# Nanobody replacements against a bacterial DUF4440 protein

The site on this bacterial DUF4440 domain-containing protein posed a problem of mixed chemistry. Nonpolar side chains on a helix and nearby strands lay beside loops offering backbone polar groups and an aspartate, so a binder had to cover greasy surface without stranding polar atoms. All structures and effects here came from prediction rather than measurement, and real binding may differ.

Target sequence: MTPATIPQGFRDTNRIFEEEVVGKGDFAALARVYTNDATILPPGAGMITGLAPIQEFWKQAAVALGVKSLLLHSLSVEVLGDTAYEIGRAEIVTAGDPMNVKYVVVWKHDGASWKWHVDIWNAAS

Starting nanobody: QVQLVESGGGLVQAGGSLKVSCAASGRYFSAYSLAWFRQAPGKEREFVSGISNLGSLTYADSVKGRFTISRDNTKNTVSLQMDSLKPEDTAVYYCAARFLLTNRLSRPSNYLYWGQGTQVTVSS

Numbering ran sequentially along each chain, without an antibody numbering scheme. Every replacement was made in the nanobody, and each design was compared with the incumbent, the best design up to that point.

## 1. L54M and L112V

L54M with L112V was predicted to be strongly affinity-reducing. L54 in CDR2 had rested on target G44, and L112 in CDR3 on target L65, A95 and G96. Shorter valine may have underfilled that patch, but the design could not be placed reliably. The starting nanobody remained the incumbent.

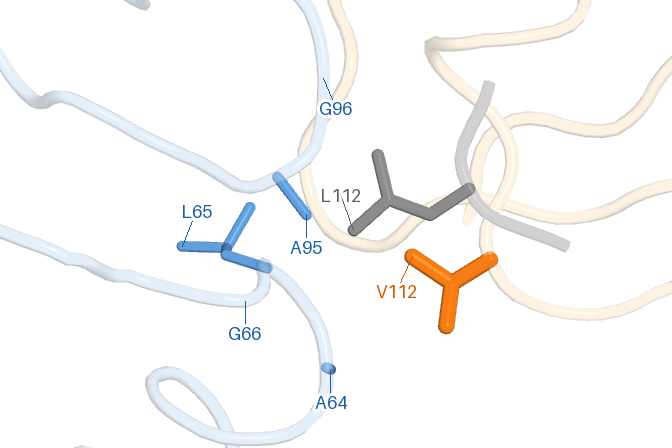
L112V near target L65, A95 and G96, with the old side chain gray, the new one orange and target residues blue. Each close-up shows one of several predicted models, with close polar atoms joined by dashes; the text goes by what most predictions agree on, which may be fewer bonds.

## 2. N110Y and Y113D

With N110Y and Y113D, the modelled complex seemed far more loosely bound. In CDR3, N110 had touched target D97, while Y113 covered target A64 and hydrogen-bonded to the backbone there and at V63. No dependable pose emerged, though aspartate plausibly made a poor partner for that nonpolar helix.

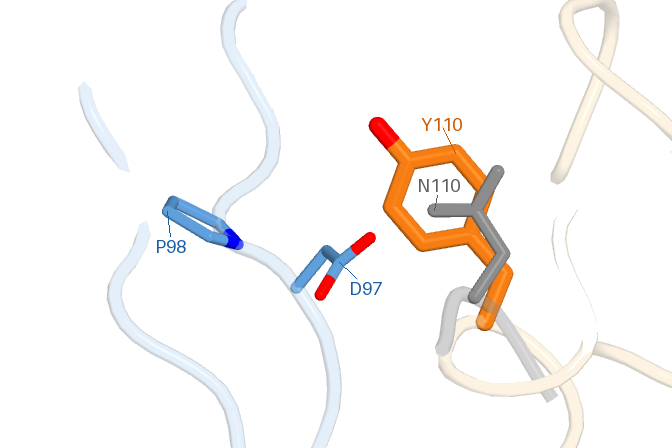
N110Y beside target D97 and P98.

## 3. L100S and N110H

Applied to this binder, L100S and N110H were predicted to be highly detrimental to binding. L100 in CDR3 had lain against target P43, and N110 against target D97. The new arrangement was uncertain, but small, polar serine probably left the proline less covered.

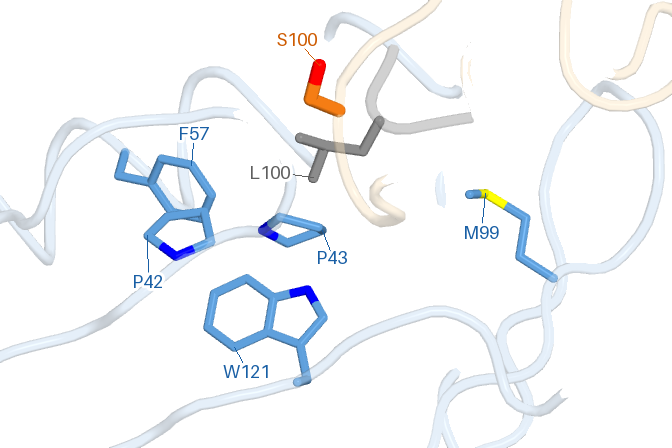
L100S near target P43, F57 and W121.

## 4. R98W and R104E

The computed effect of R98W and R104E was sharply affinity-reducing. In CDR3, R98 had hydrogen-bonded to target T94 and the D97 backbone and touched target M99, while R104 had hydrogen-bonded to target S125. The design found no convincing placement, perhaps because it shed positive charge near an acidic loop.

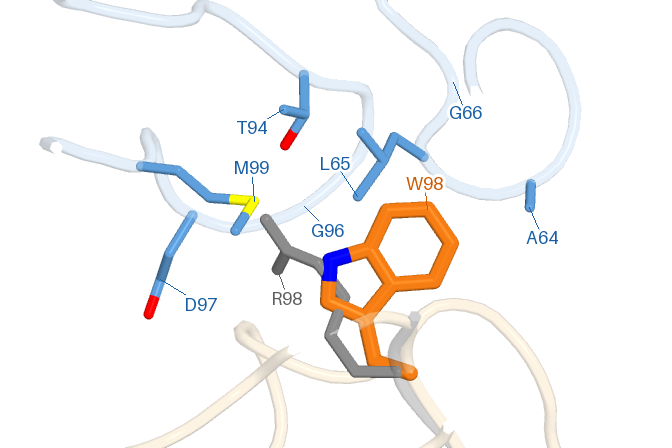
R98W, overlaid on the earlier pose, near target T94, D97 and M99.

## 5. N53K and L112M

With N53K and L112M, the predicted complex looked much looser. N53 in CDR2 had hydrogen-bonded to the backbone of target P43 and touched G44. Lysine may have been too long there, and methionine may have fitted differently against target L65, but the pose was too uncertain to tell.

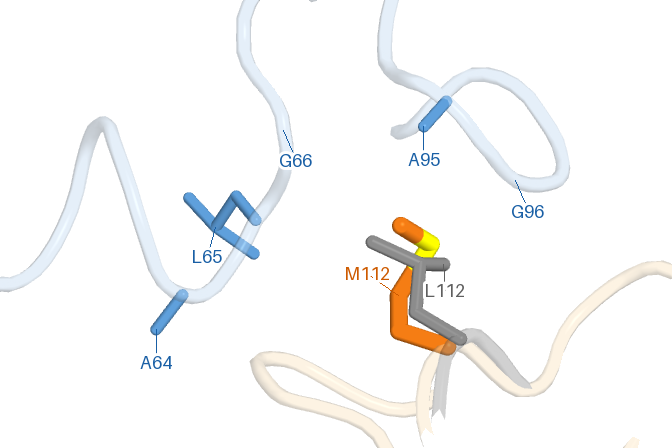
L112M, overlaid on the earlier pose, near target L65, A95 and G96.

## 6. L54Y and F99Y

L54Y and F99Y were expected to harm binding severely. F99 in CDR3 had nestled among target F57, A61, A64 and L65, where a hydroxyl would probably be costly to bury. Tyrosine could also have crowded target G44 from position 54, and no reliable pose settled the question.

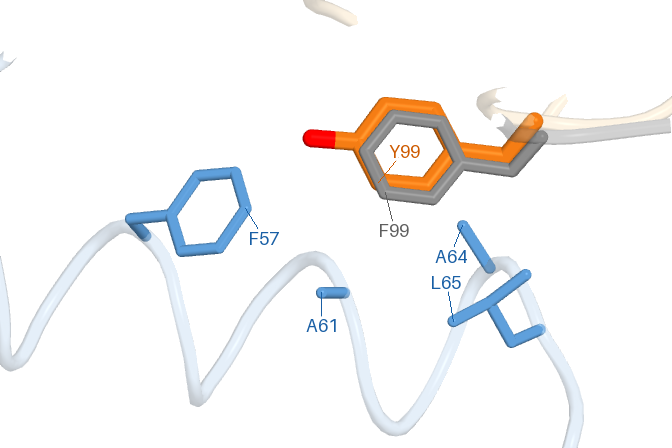
F99Y among target F57, A61, A64 and L65.

## 7. L54T and T102Y

L54T with T102Y was predicted to be affinity-reducing. T102 in CDR3 had only grazed target P43 and A123, and L54 had touched target G44. Tyrosine added bulk and threonine removed some, but the uncertain placement left the loss unexplained.

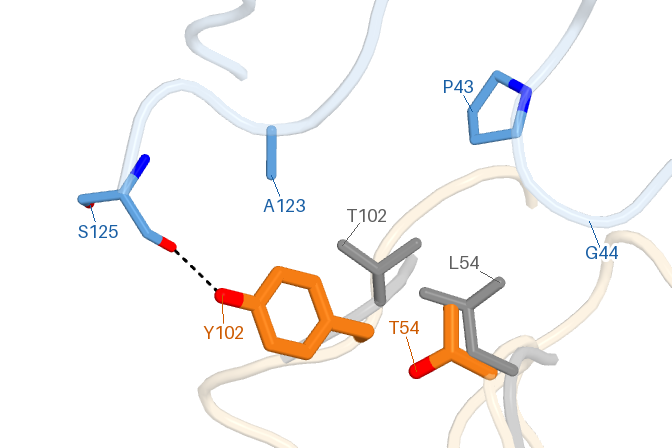
T102Y and L54T near target P43, G44, A123 and S125.

## 8. F99L and L100W

With F99L and L100W, the modelled complex seemed more tightly bound. L99 kept the contacts with target A61, A64 and L65 but gave up F57. Where L100 had met only target P43, W100 also reached target F57, A61, L65, M99 and W121, and hydrogen-bonded to the P43 backbone. Tryptophan's broad ring and NH group appeared to suit this hollow, with the smaller L99 possibly making room, though neither replacement was tested alone.

In CDR1, Y28 gained contact with target I48 and F57, and S30 a hydrogen bond to the target G44 backbone. R27 lost its salt bridge to target E56, N53 its hydrogen bond to target P43, and L54 its contact with target G44. This design became the incumbent, and both replacements were carried forward.

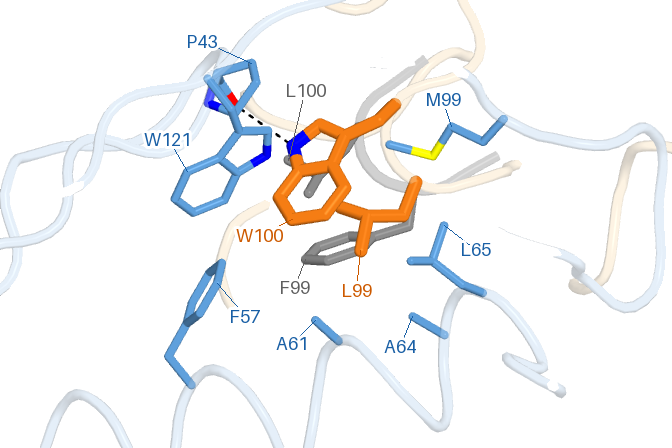
L100W and F99L among target P43, F57, A61, L65 and W121.

## 9. R27Y and A31Q

Applied to the new incumbent, R27Y and A31Q were predicted to be very damaging to binding. In CDR1, R27 had merely brushed target E56 and Q60, whereas A31 sat against target G44 with a backbone-to-backbone hydrogen bond. The pose became unreliable, possibly because glutamine prevented that close approach.

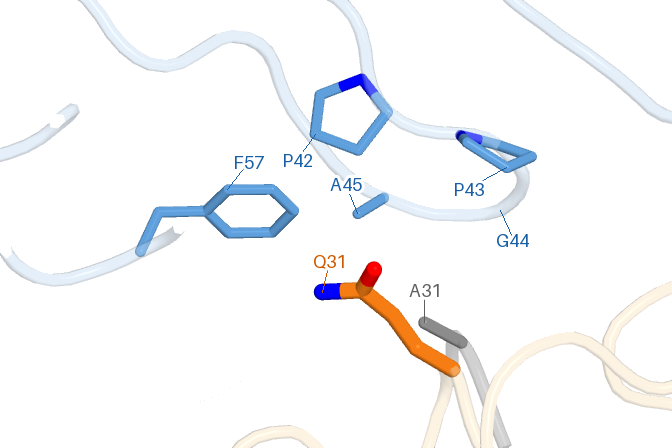
A31Q beside target P43, G44 and A45.

## 10. S30G and R104G

The computed effect of S30G and R104G was roughly affinity-neutral. G30 lost serine's hydrogen bond and only skimmed target G44, and G104 gave up the salt bridge that arginine now made with target D97. W100 lost touch with target M99, while R98 regained its hydrogen bond to target T94, perhaps in partial compensation. Neither replacement was kept from this design.

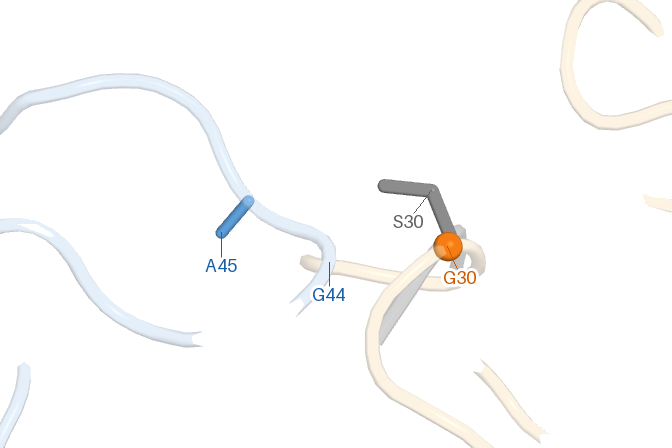
S30G beside target G44 and A45.

## 11. N103S and L112H

With N103S and L112H, the predicted complex seemed about as tightly bound. Neither asparagine nor serine at CDR3 position 103 held a lasting target contact. H112 lay against target V63 and A64, whereas leucine had touched target A95, apparently an even trade. The incumbent stayed.

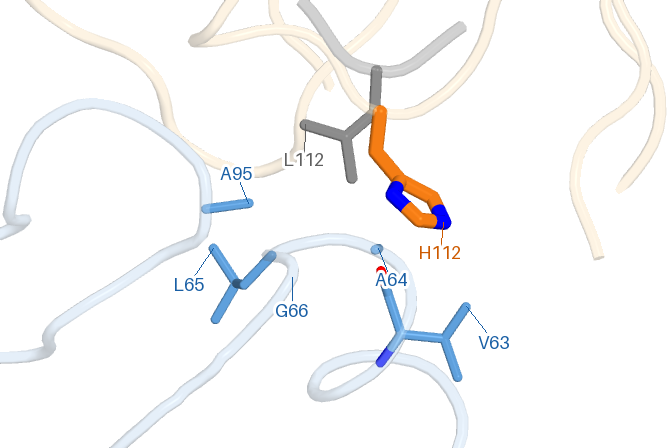
L112H near target V63, A64 and A95.

## 12. S30W and R107K

S30W and R107K were expected to be highly detrimental to binding. S30 had hydrogen-bonded to the target G44 backbone, and R107 in CDR3 had formed a salt bridge with target D97. Lysine preserved the charge, making tryptophan's bulk beside the loop the likelier problem, although no trustworthy pose confirmed this.

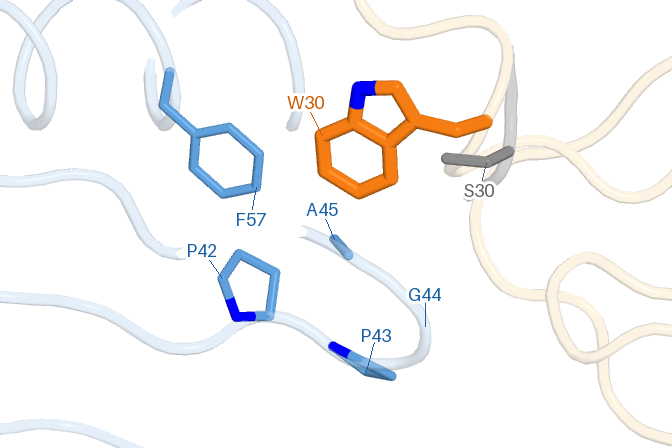
S30W near target P43, G44 and A45.

## 13. Y28L and R107K

Y28L with R107K was predicted to be affinity-reducing. Y28 had spanned target I48 and F57, but leucine reached only F57. K107 kept the salt bridge and lay against target D97, which suggested that the lost aromatic coverage mattered more.

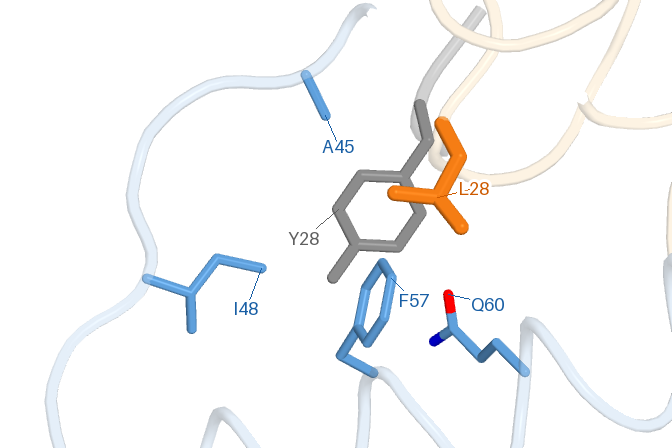
Y28L near target I48 and F57.

## 14. N110K and Y113F

With N110K and Y113F, the modelled complex appeared far less tightly bound. N110 had hydrogen-bonded to the side chain and backbone of target D97, and Y113 had covered target A64. Despite its complementary charge, lysine may have lacked asparagine's geometry. The pose was uncertain, and removal of the tyrosine hydroxyl could also have contributed.

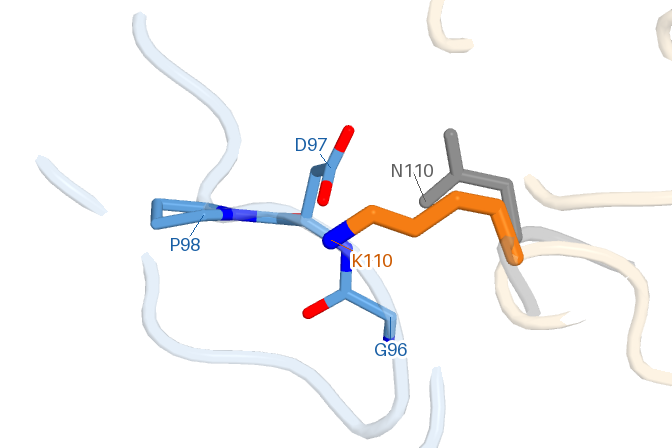
N110K, overlaid on the earlier pose, beside target G96, D97 and P98.

## 15. Y28T and R107K

Applied to the incumbent, Y28T and R107K were predicted to hurt binding. Threonine lost tyrosine's hold on target I48 and F57, while K107 again paired with target D97. As with Y28L, a smaller side chain seemed unable to span the patch, although a cost from lysine could not be excluded.

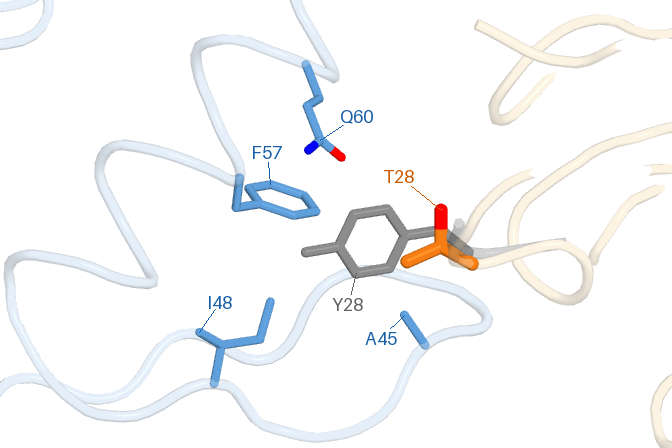
Y28T near target I48 and F57.

## 16. R98E and T102L

The computed effect of R98E and T102L was strongly affinity-reducing. R98 had only lightly touched the target, around L65, T94 and D97, and T102 had rested on target A123. Glutamate may have been repelled by D97 or disturbed CDR3 itself, but the design had no reliable placement.

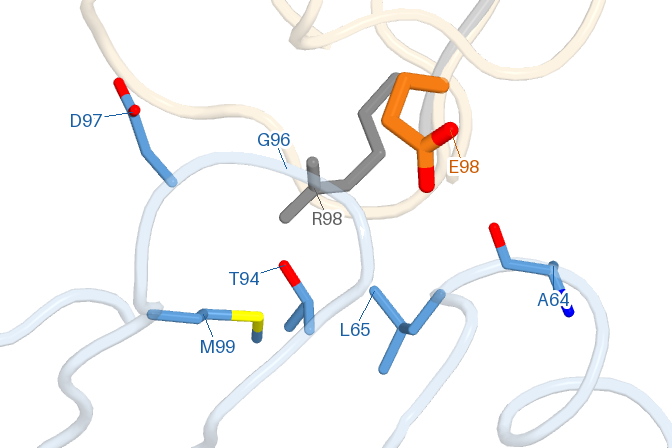
R98E, overlaid on the earlier pose, near target T94, D97 and M99.

## 17. R98W and L99V

With R98W and L99V, the predicted complex seemed much looser. Valine may have fallen short of target A61, A64 and L65, which L99 had covered. The pose was again uncertain, as in every design lacking R98, hinting that arginine mattered more than its light contacts implied.

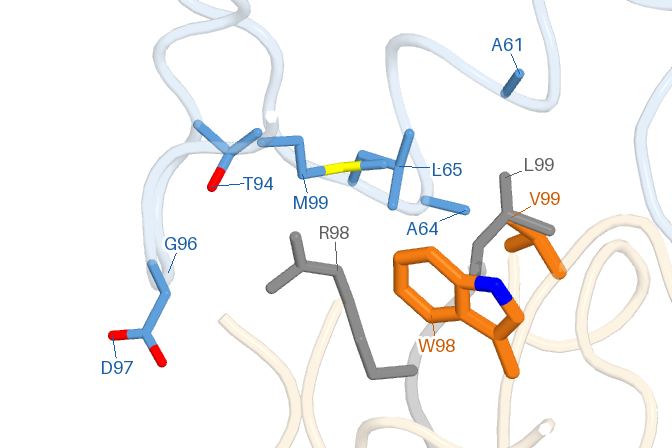
R98W and L99V near target A64, L65, T94 and D97.

## 18. S30G and L54E

S30G and L54E were predicted to be beneficial for binding. G30 exchanged serine's hydrogen bond for a faint contact with target G44. L54 had no longer held any steady contact, and E54 just grazed target A123. These contacts did not explain the gain, though glutamate may have suited an exposed position better. S30G had appeared in a neutral pair earlier, but neither replacement was isolated. This design became the incumbent.

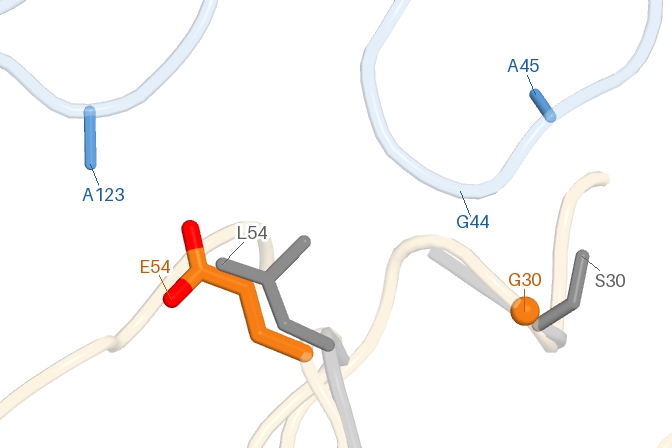
S30G and L54E near target G44, A45 and A123.

## The best design

The best design carried S30G, L54E, F99L and L100W. Its predicted binding was far better than the starting nanobody's, with moderate confidence in the interface.

Final nanobody: QVQLVESGGGLVQAGGSLKVSCAASGRYFGAYSLAWFRQAPGKEREFVSGISNEGSLTYADSVKGRFTISRDNTKNTVSLQMDSLKPEDTAVYYCAARLWLTNRLSRPSNYLYWGQGTQVTVSS

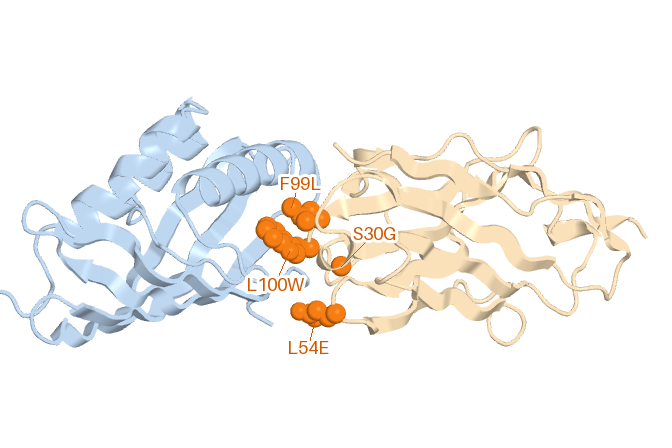
The final complex, with the target pale blue, the binder pale orange and side chains differing from the start as orange spheres.

## What the target favored

The predictions favored a nonpolar CDR3 core, with binder L99 against target A61, A64 and L65, and binder W100 filling the hollow around target P43, F57 and W121 while hydrogen-bonding to the P43 backbone. Binder Y28 and Y113 supplied aromatic cover over target I48 and F57 and over target A64, respectively. Small residues at binder positions 30 and 31 suited the target G44 loop, and target D97 was met by binder N110 and positive charge at 107, with R104 apparently more dispensable. Binder positions 103 and 112 tolerated serine and histidine, and 54 accepted glutamate.

Because replacements came in pairs, the cautions remained inferences. The predictions argued against bulk at binder positions 30 and 31, shrinking Y28, tyrosine or valine at 99, serine at 100, and replacing R98, N110 or Y113.